Stepwise mutation of a nanobody against Alicyclobacillus DinB

The starting design was a nanobody of 116 residues, modelled against the damage-inducible protein DinB from Alicyclobacillus. Its second complementarity-determining region (CDR2) lay along a glycine-rich target loop, while CDR3 met a group of histidines on the target's helices. All structures and binding outcomes described here were predicted by computation, and none was measured.

Target sequence: MERSTYDWVRQSRSVLLDFCAELKPEDLTRQLGGFGWSSVRNTLIHMAECYSAWLGSFLLDRTKNPFMTNDELGLIDLDGVRRQFEVVDDLVNDFFNEFGSGMTQPITRTIPWRESEVLTASPRQLFMHSITHEFHHKGQVVSMMRQMGYVPPDTDLLRTN

Starting nanobody sequence: EVKLVESGGGLVQPGGSLRLSCAASGSIFSELVVGWYRQTPGKQRDLVADINVYLRIFYGDSVKGRFTISRDNTKNTVYLQMNSLKPEDTAVYYCYGKTDWDDEYWGQGTQVTVSS

Predicted starting complex, target first:
Amino acid sequence: MERSTYDWVRQSRSVLLDFCAELKPEDLTRQLGGFGWSSVRNTLIHMAECYSAWLGSFLLDRTKNPFMTNDELGLIDLDGVRRQFEVVDDLVNDFFNEFGSGMTQPITRTIPWRESEVLTASPRQLFMHSITHEFHHKGQVVSMMRQMGYVPPDTDLLRTN
Amino acid sequence: EVKLVESGGGLVQPGGSLRLSCAASGSIFSELVVGWYRQTPGKQRDLVADINVYLRIFYGDSVKGRFTISRDNTKNTVYLQMNSLKPEDTAVYYCYGKTDWDDEYWGQGTQVTVSS
């Protein structure tokens, strides 16, 4: 798993976030049923928090609580979303620096934000989990935008490089 | 695997109240978006309400102000308090759960009938 694969993820994300600047401010936070995370803003932060949880907390051991509170999330605007993904970019850089030579070596530990759950996974599995999770929820964000009457951009990884 | 079992349906007069419960088996309940759909014969299921892992709630427009959803993660249970019931609320009510990856779980349904 090469560092350059994350550049493709970032380029797709950048297209999506640039389009979010074109949404009406009330549509960024509009609650929509059936999506689990309710709004575009909440889903975007959830996408970032998956990296914070698995890379920042589980692998790099920087916190036991990688998630925003509801009050903190309620204060987040688009600039806040961009800043959260900048923190994620720094975490991904640190992940490659720390685990680049041990990508396939399994790690067994208690999940820091879950009281008794033990997980065995390699750094490569957790990085792939975080990427595929982001793209899963990117699909939901695009669907939310369509429900609100927008024509979202093409975020296909093969078309955003 | 998650199994969802509804209870609390029945016959009630217009203006009355019912409380639906849905008990979940399995260890992942606290990780689910949970909620309720309802279906009348010949129509698709409509979202009534859901509540996510951070207790954020969505209500369908036709039930806002009359229905209240809640969850108790220690009992693996989601509740729907239905007040000011109308004949239009007559339906089969399905408990619903969804993982962060859109794996869906459905209960068997419970009939709610609002008539004099």
């Amino acid at each position: 798993m090469e560092r350059s694969t994350y550049d493709w993820v970032r380029q797709s994300r950048s297209v999506l976030l640039d389009f979010c600047a074109e949404l009406k401010p009330e549509d960024l936070t509009r609650q929509l049923g059936g999506f689990g995370w309710s709004s575009v803003r909440n889903t975007l932060i959830h996408m970032a928090e998956c990296y914070s949880a698995w890379l920042g907390s589980f692998l790099l051991d920087r916190t036991k609580n990688p998630f925003m509170t509801n009050d903190e999330l309620g204060l987040i605007d688009l600039d806040g979303v961009r800043r959260q993904f900048e923190v994620v970019d720094d975490l991904v850089n640190d992940f490659f620096n720390e685990f680049g030579s041990g990508m396939t070596q399994p790690i067994t530990r208690t999940i820091p934000w879950r009281e008794s759950e033990v997980l065995t996974a390699s750094p490569r599995q957790l990085f792939m989990h975080s990427i595929t999770h982001e793209f899963h929820h990117k699909g939901q964000v695009v669907s939310m935008m369509r429900q609100m009457g927008y024509v979202p951009p093409d975020t296909d990884l093969l078309r955003t490089n | 695997e998650v199994k969802l079992v509804e209870s609390g349906g029945g016959l009630v007069q217009p203006g009355g109240s019912l409380r639906l419960s849905c008990a979940a088996s399995g260890s992942i309940f606290s990780e689910l978006v949970v909620g309720w759909y309802r279906q009348t014969p010949g129509k698709q299921r409509d979202l009534v309400a859901d509540i996510n892992v951070y207790l954020r709630i969505f209500y369908g427009d036709s039930v806002k102000g009359r229905f209240t959803i809640s969850r108790d993660n220690t009992k693996n249970t989601v509740y729907l308090q239905m007040n000011s019931l109308k004949p239009e609320d007559t339906a089969v009510y399905y408990c619903y759960g969804k993982t962060d990856w859109d794996d869906e779980y459905w209960g068997q349904g419970t009939q709610v009938t609002v008539s004099s």

Residues are numbered sequentially along each chain, without an antibody scheme. The target loop ran from Gln31 to Ser38, and the histidines were His46, His129, His133, His136 and His137. At each step, a script mutated the best design so far, termed the reference, and the variant was compared with it.

The first step changed asparagine 52 to leucine in CDR2, where the asparagine had formed a hydrogen bond to the backbone of target Gly36. The predicted effect on binding was unfavorable. Leu52 rested against target Gly36 and Trp37, while binder Arg56 lost its hydrogen bond to target Asn70 and its contact with Leu73. The loop backbone probably needed a polar partner here, which leucine could not supply.

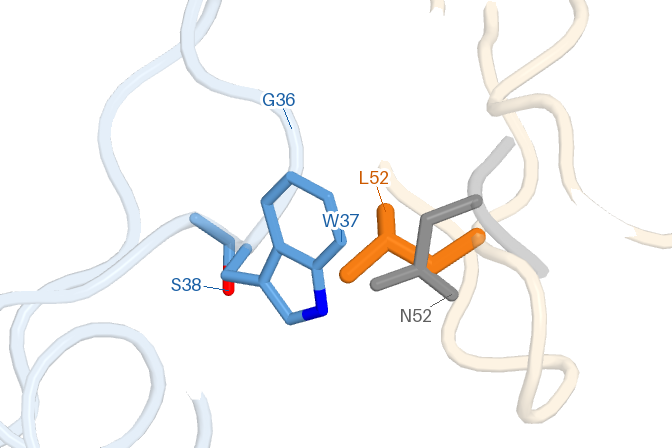
Asparagine 52 to leucine, with the old side chain in gray, the new in orange, and target Gly36, Trp37 and Ser38 in blue. Here and below, any dashes link polar atoms that lie close in one sampled model; only those that persist from model to model count as bonds in the text.

The second step changed phenylalanine 58 to leucine, replacing a CDR2 ring that lay against target Leu32 and Gly33. Introduced into the reference, the mutation produced a loss in modelled binding. Leu58 found no lasting contact, binder Leu47 parted from target Gly33, and binder Arg56 lost its bond to target Asn70. Glycine leaves its backbone exposed, and a broad ring probably covered this surface better than a shorter, branched side chain.

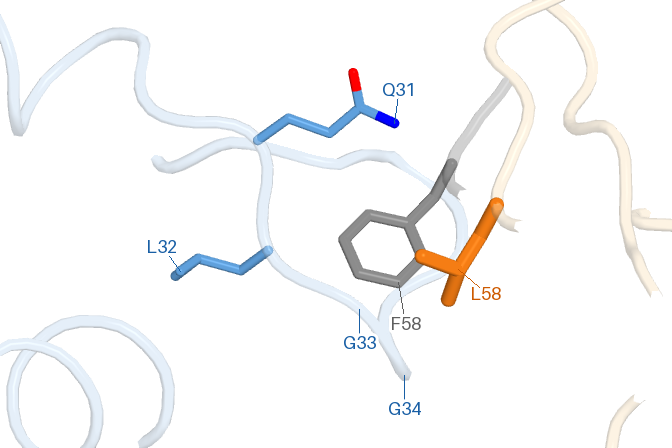
Phenylalanine 58 to leucine, beside target Gln31, Leu32, Gly33 and Gly34.

The third step changed tryptophan 101 to tyrosine in CDR3. The tryptophan had spanned target His129, Thr132, His133 and His136. In the prediction, the mutation appeared detrimental to binding. Tyr101 reached only His136. Binder Glu31 also lost its salt bridge to target Arg114, and binder Asp100 lost its packing against target His46 and its backbone hydrogen bond to His137. The smaller ring seemed unable to cover as much helix or to steady its neighbors.

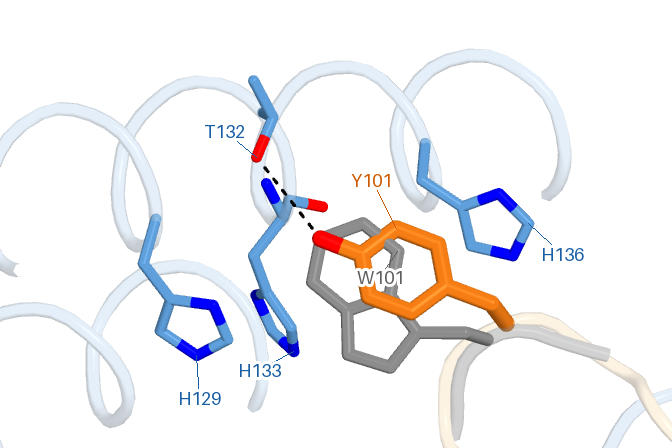
Tryptophan 101 to tyrosine, with target His129, Thr132, His133 and His136.

The fourth step combined tyrosine 54 to arginine with isoleucine 57 to leucine, both in CDR2. The tyrosine had leaned on target Trp37 and bonded through its backbone to Asn70, whereas the isoleucine only grazed target Gln31. The pair was estimated to boost binding, and this variant became the reference. Arg54 kept the tyrosine's contacts and added target Phe67, and the Leu57 backbone formed a hydrogen bond to target Gln31, although binder Arg56 lost touch with target Leu73. Arginine's reach may have helped, but the two mutations were not tested separately.

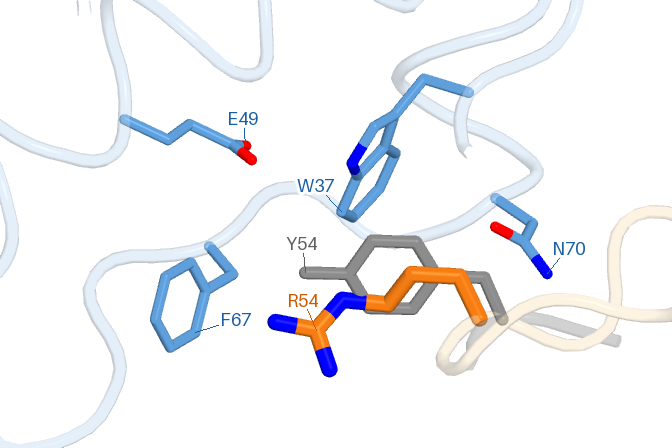
Tyrosine 54 to arginine, with target Trp37, Glu49, Phe67 and Asn70.

The fifth step paired phenylalanine 58 to arginine with aspartate 100 to alanine. The phenylalanine now covered target Gln31, Leu32 and Gly33. The aspartate, in CDR3, formed hydrogen bonds to target Trp37, His46, His133 and His137, and through its backbone to His136. The predicted outcome was a large loss of affinity. The nanobody could no longer be placed reliably, so no new contacts could be assigned. Removing the aspartate's network was a plausible cause, although losing the ring could also have contributed.

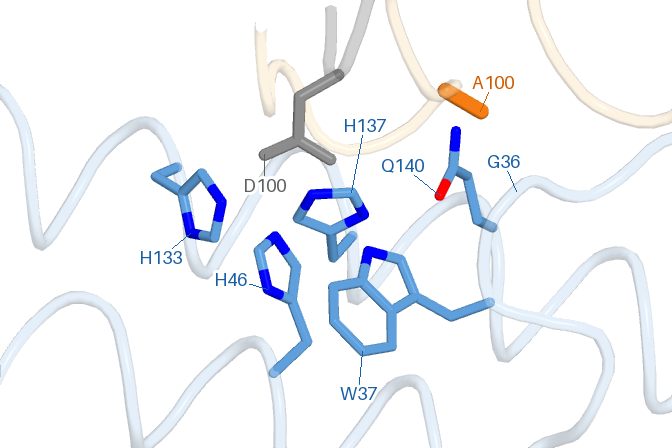
Aspartate 100 to alanine, among target Trp37, His46, His133 and His137.

The sixth step combined arginine 56 to glutamate with phenylalanine 58 to leucine. The arginine, in CDR2, had touched target Asn70 and bonded to its backbone, while the phenylalanine covered the start of the target loop. The computed effect on binding was about neutral, and the reference was retained. Glu56 formed hydrogen bonds to target Ser38 and Asn42, and binder Arg54 reached target Leu73. Leu58 only brushed target Gly33, which binder Leu47 no longer touched. Since Leu58 alone had been unfavorable earlier, the glutamate may have offset its cost.

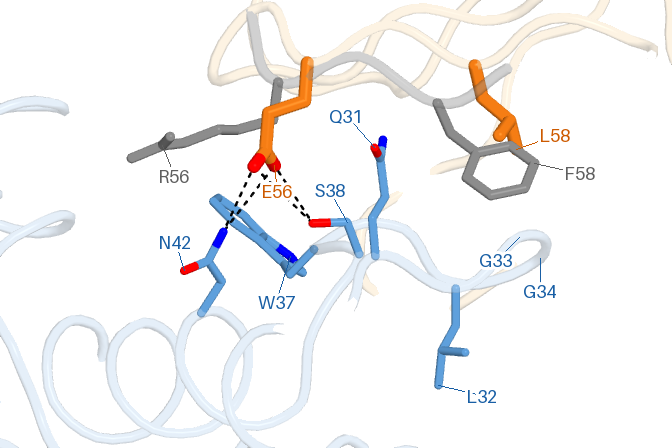
Arginine 56 to glutamate and phenylalanine 58 to leucine, with target Gln31 to Gly34, Trp37, Ser38 and Asn42.

The seventh step changed arginine 56 to phenylalanine, again replacing the side chain that bonded to target Asn70. This mutation produced a gain in predicted binding and was carried forward. Phe56 settled against target Gln31, Asn42 and Leu73. Binder Asp50 gained a hydrogen bond to the backbone of target Gly34, and binder Arg54 gained contact with Leu73. Packing a ring between the loop and the helices apparently outweighed the losses, which included the contact of binder Phe58 with target Gln31 and the bond from binder Asp102 to target His136.

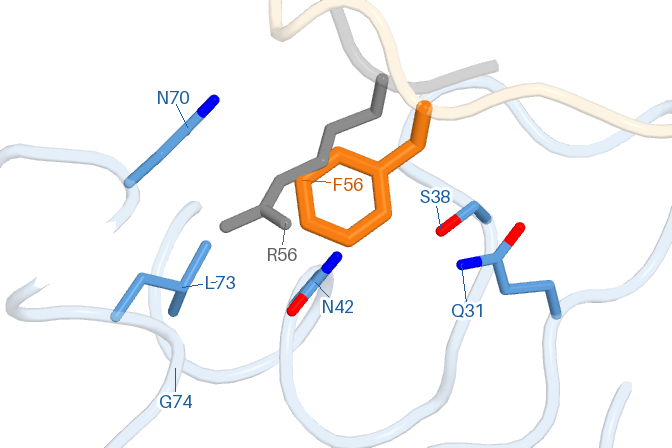
Arginine 56 to phenylalanine, with target Gln31, Ser38, Asn42, Asn70 and Leu73.

The eighth step changed aspartate 100 to tyrosine, at the center of the hydrogen bonds to target Trp37, His46, His133 and His137. The mutation appeared severely detrimental to modelled binding. No dependable bound arrangement emerged. A bulky, neutral ring presumably could neither fit the space of the small carboxylate nor reproduce its bonds.

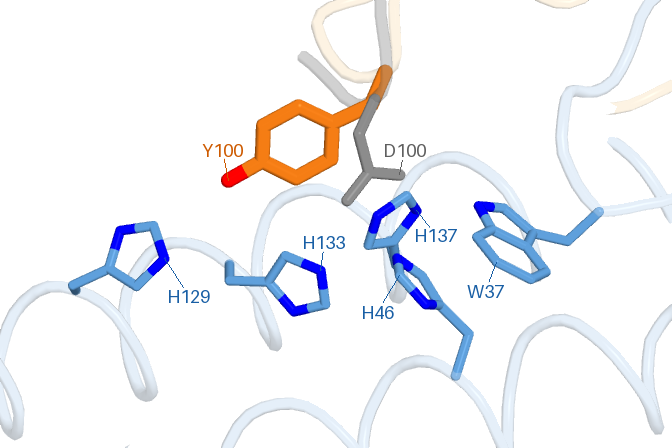
Aspartate 100 to tyrosine, among target Trp37, His46, His129, His133 and His137.

The ninth step joined arginine 54 to lysine with aspartate 100 to threonine. In the current reference, the arginine lay against target Trp37 and Leu73, formed a salt bridge with Glu49, and made hydrogen bonds to Asn70 and the Met68 backbone. The aspartate still engaged the target histidines. The model estimated that the pair greatly diminished binding. It gave no trustworthy placement of the nanobody. Lysine offers fewer bonding directions than arginine, and threonine lacks aspartate's charge, so either or both could have been responsible.

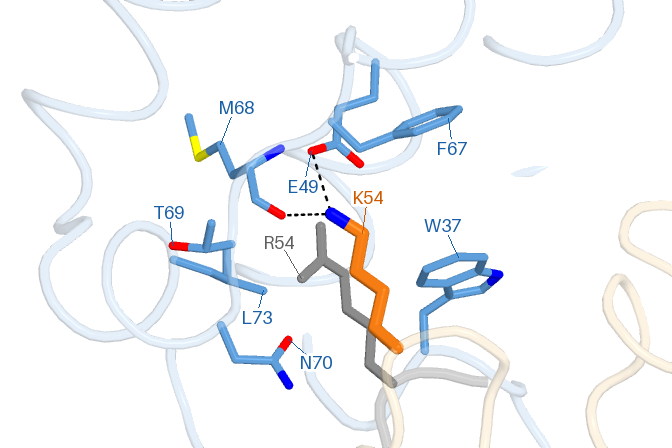
Arginine 54 to lysine, with target Trp37, Glu49, Met68, Asn70 and Leu73.

The tenth step changed lysine 98 to methionine in CDR3, where the lysine had donated a hydrogen bond to the backbone of target Gly34. The prediction was essentially no change in affinity, and the lysine was kept. Met98 made only glancing contact with target Gly34, Phe35 and Gly36. The lysine's bond therefore seemed to add little, perhaps because it barely repaid the cost of drawing a charged group away from water.

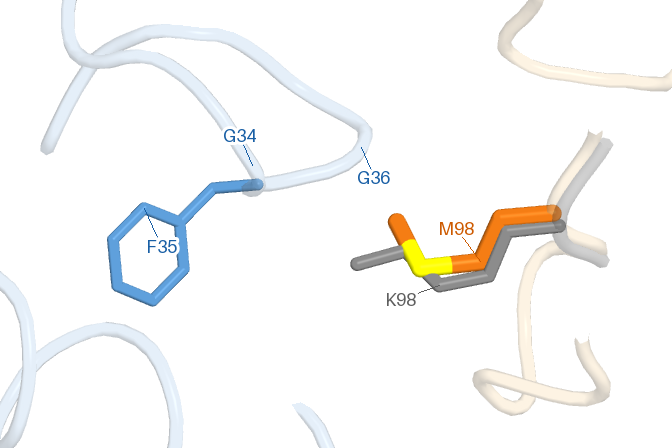
Lysine 98 to methionine, beside target Gly34, Phe35 and Gly36.

The eleventh step changed arginine 54 to histidine, replacing the side chain that linked target Trp37, Glu49, Met68, Asn70 and Leu73. The predicted effect on binding was strongly unfavorable. His54 retained only the Trp37 contact and the backbone bond to Asn70. Shorter and mostly uncharged, histidine probably could not substitute for arginine's salt bridge and side-chain hydrogen bonds.

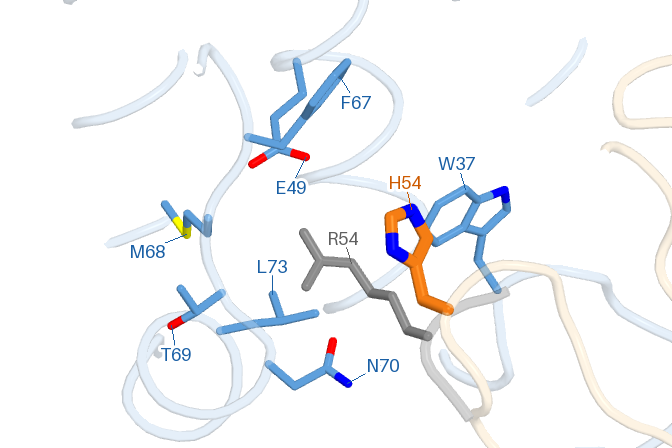
Arginine 54 to histidine, with target Trp37, Glu49, Met68, Asn70 and Leu73.

The twelfth step changed aspartate 100 to histidine, returning to the residue bonded to target Trp37 and the histidine cluster. Placed in the reference, it produced a large loss in computed binding. His100 touched target Trp37 and His46 and bonded to the latter, but the other hydrogen bonds from this position vanished. Binder Asp102 regained its bond to target His136 without making up the difference. Together with the alanine, tyrosine and threonine variants, this suggested that the site required a compact, negatively charged acceptor.

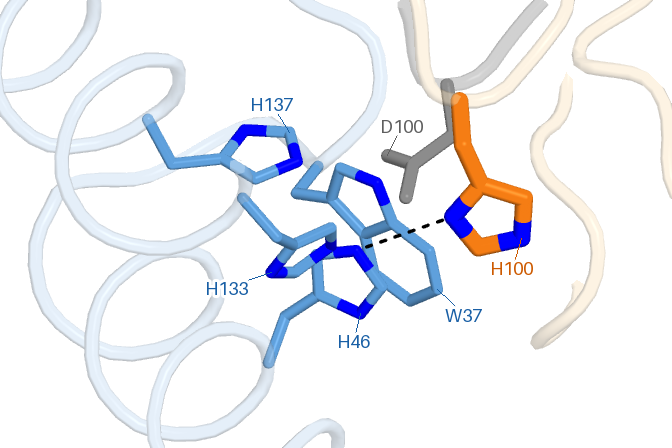
Aspartate 100 to histidine, among target Trp37, His46, His133 and His137.

The thirteenth step changed valine 53 to proline in CDR2, where the valine rested on target Trp37. The mutation appeared inconsequential for predicted binding and was not adopted. Pro53 kept the Trp37 contact, although binder Asp50 lost its bond to target Gly34. Either small nonpolar residue seemed adequate against the tryptophan.

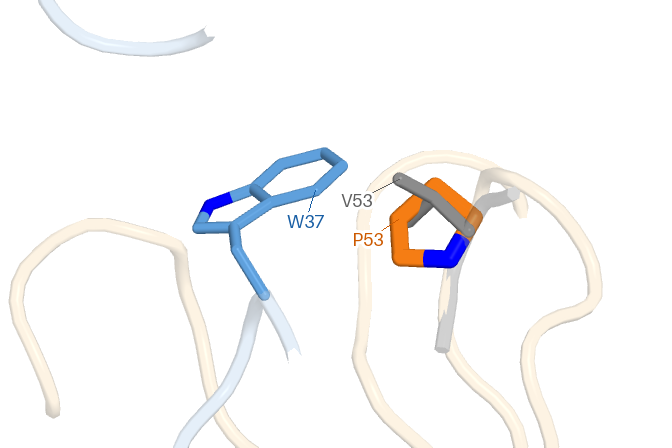
Valine 53 to proline, beside target Trp37.

The fourteenth step combined valine 33 to asparagine, in CDR1, with lysine 98 to glutamate. The valine had touched target Gly36, and the lysine had bonded to the backbone of target Gly34. The pair was estimated to diminish binding. Asn33 kept the Gly36 contact and added a hydrogen bond to its backbone, whereas Glu98 had no stable partner. Because methionine had been tolerated at position 98, losing the lysine's bond was an unlikely explanation by itself. A negative charge near backbone carbonyls, or partial burial of the polar asparagine, may have carried the cost.

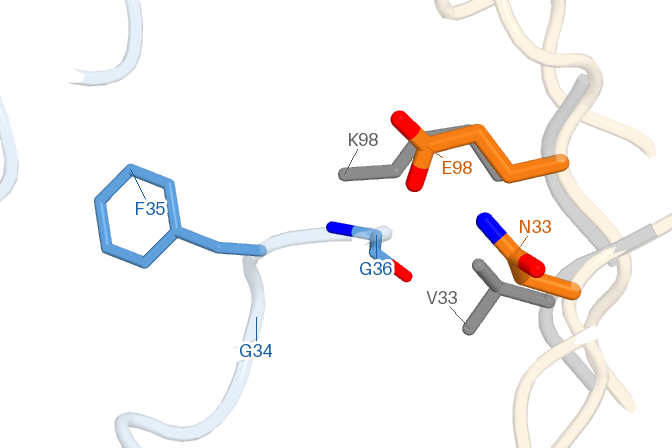
Valine 33 to asparagine and lysine 98 to glutamate, with target Gly34, Phe35 and Gly36.

The fifteenth step changed valine 33 to leucine, lengthening the side chain that touched target Gly36. The predicted outcome was a gain of affinity, and the variant became the reference. Leu33 lay against both Gly34 and Gly36 of the target. Its extra length probably filled space left open by the glycines.

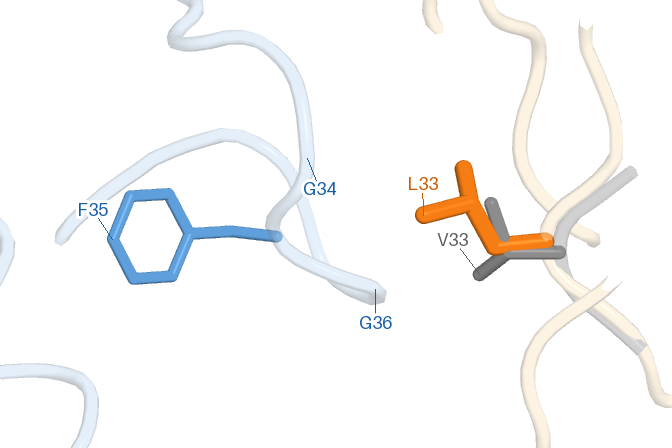
Valine 33 to leucine, beside target Gly34, Phe35 and Gly36.

The best design overall thus carried valine 33 to leucine, tyrosine 54 to arginine, arginine 56 to phenylalanine and isoleucine 57 to leucine. It was predicted to bind far better than the starting design, and its interface was modelled with confidence.

Final nanobody sequence: EVKLVESGGGLVQPGGSLRLSCAASGSIFSELLVGWYRQTPGKQRDLVADINVRLFLFYGDSVKGRFTISRDNTKNTVYLQMNSLKPEDTAVYYCYGKTDWDDEYWGQGTQVTVSS

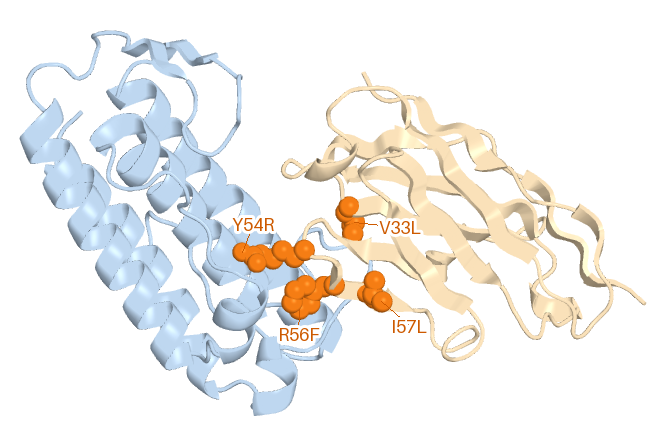
The final complex, with the target in pale blue, the nanobody in pale orange, and side chains that differ from the start as orange spheres.

At the target's histidine cluster, the predictions favored a binder with aspartate at position 100 and a broad tryptophan ring at 101. Every variant lacking that aspartate fared far worse. In CDR2, they favored arginine at 54, reaching target Glu49, Met68 and Asn70, and phenylalanine at 56, against target Gln31, Ser38, Asn42 and Leu73. The glycine-rich loop was best served by nonpolar cover from binder Leu33 and Phe58, together with a hydrogen bond from binder Asn52 to its backbone. Binder positions 53 and 98 tolerated proline and methionine respectively, and the contribution of Leu57 remained unresolved. The predictions argued against smaller side chains at 54, 58 and 101, against leucine at 52, against combining asparagine at 33 with glutamate at 98, and most consistently against giving up the carboxylate at 100.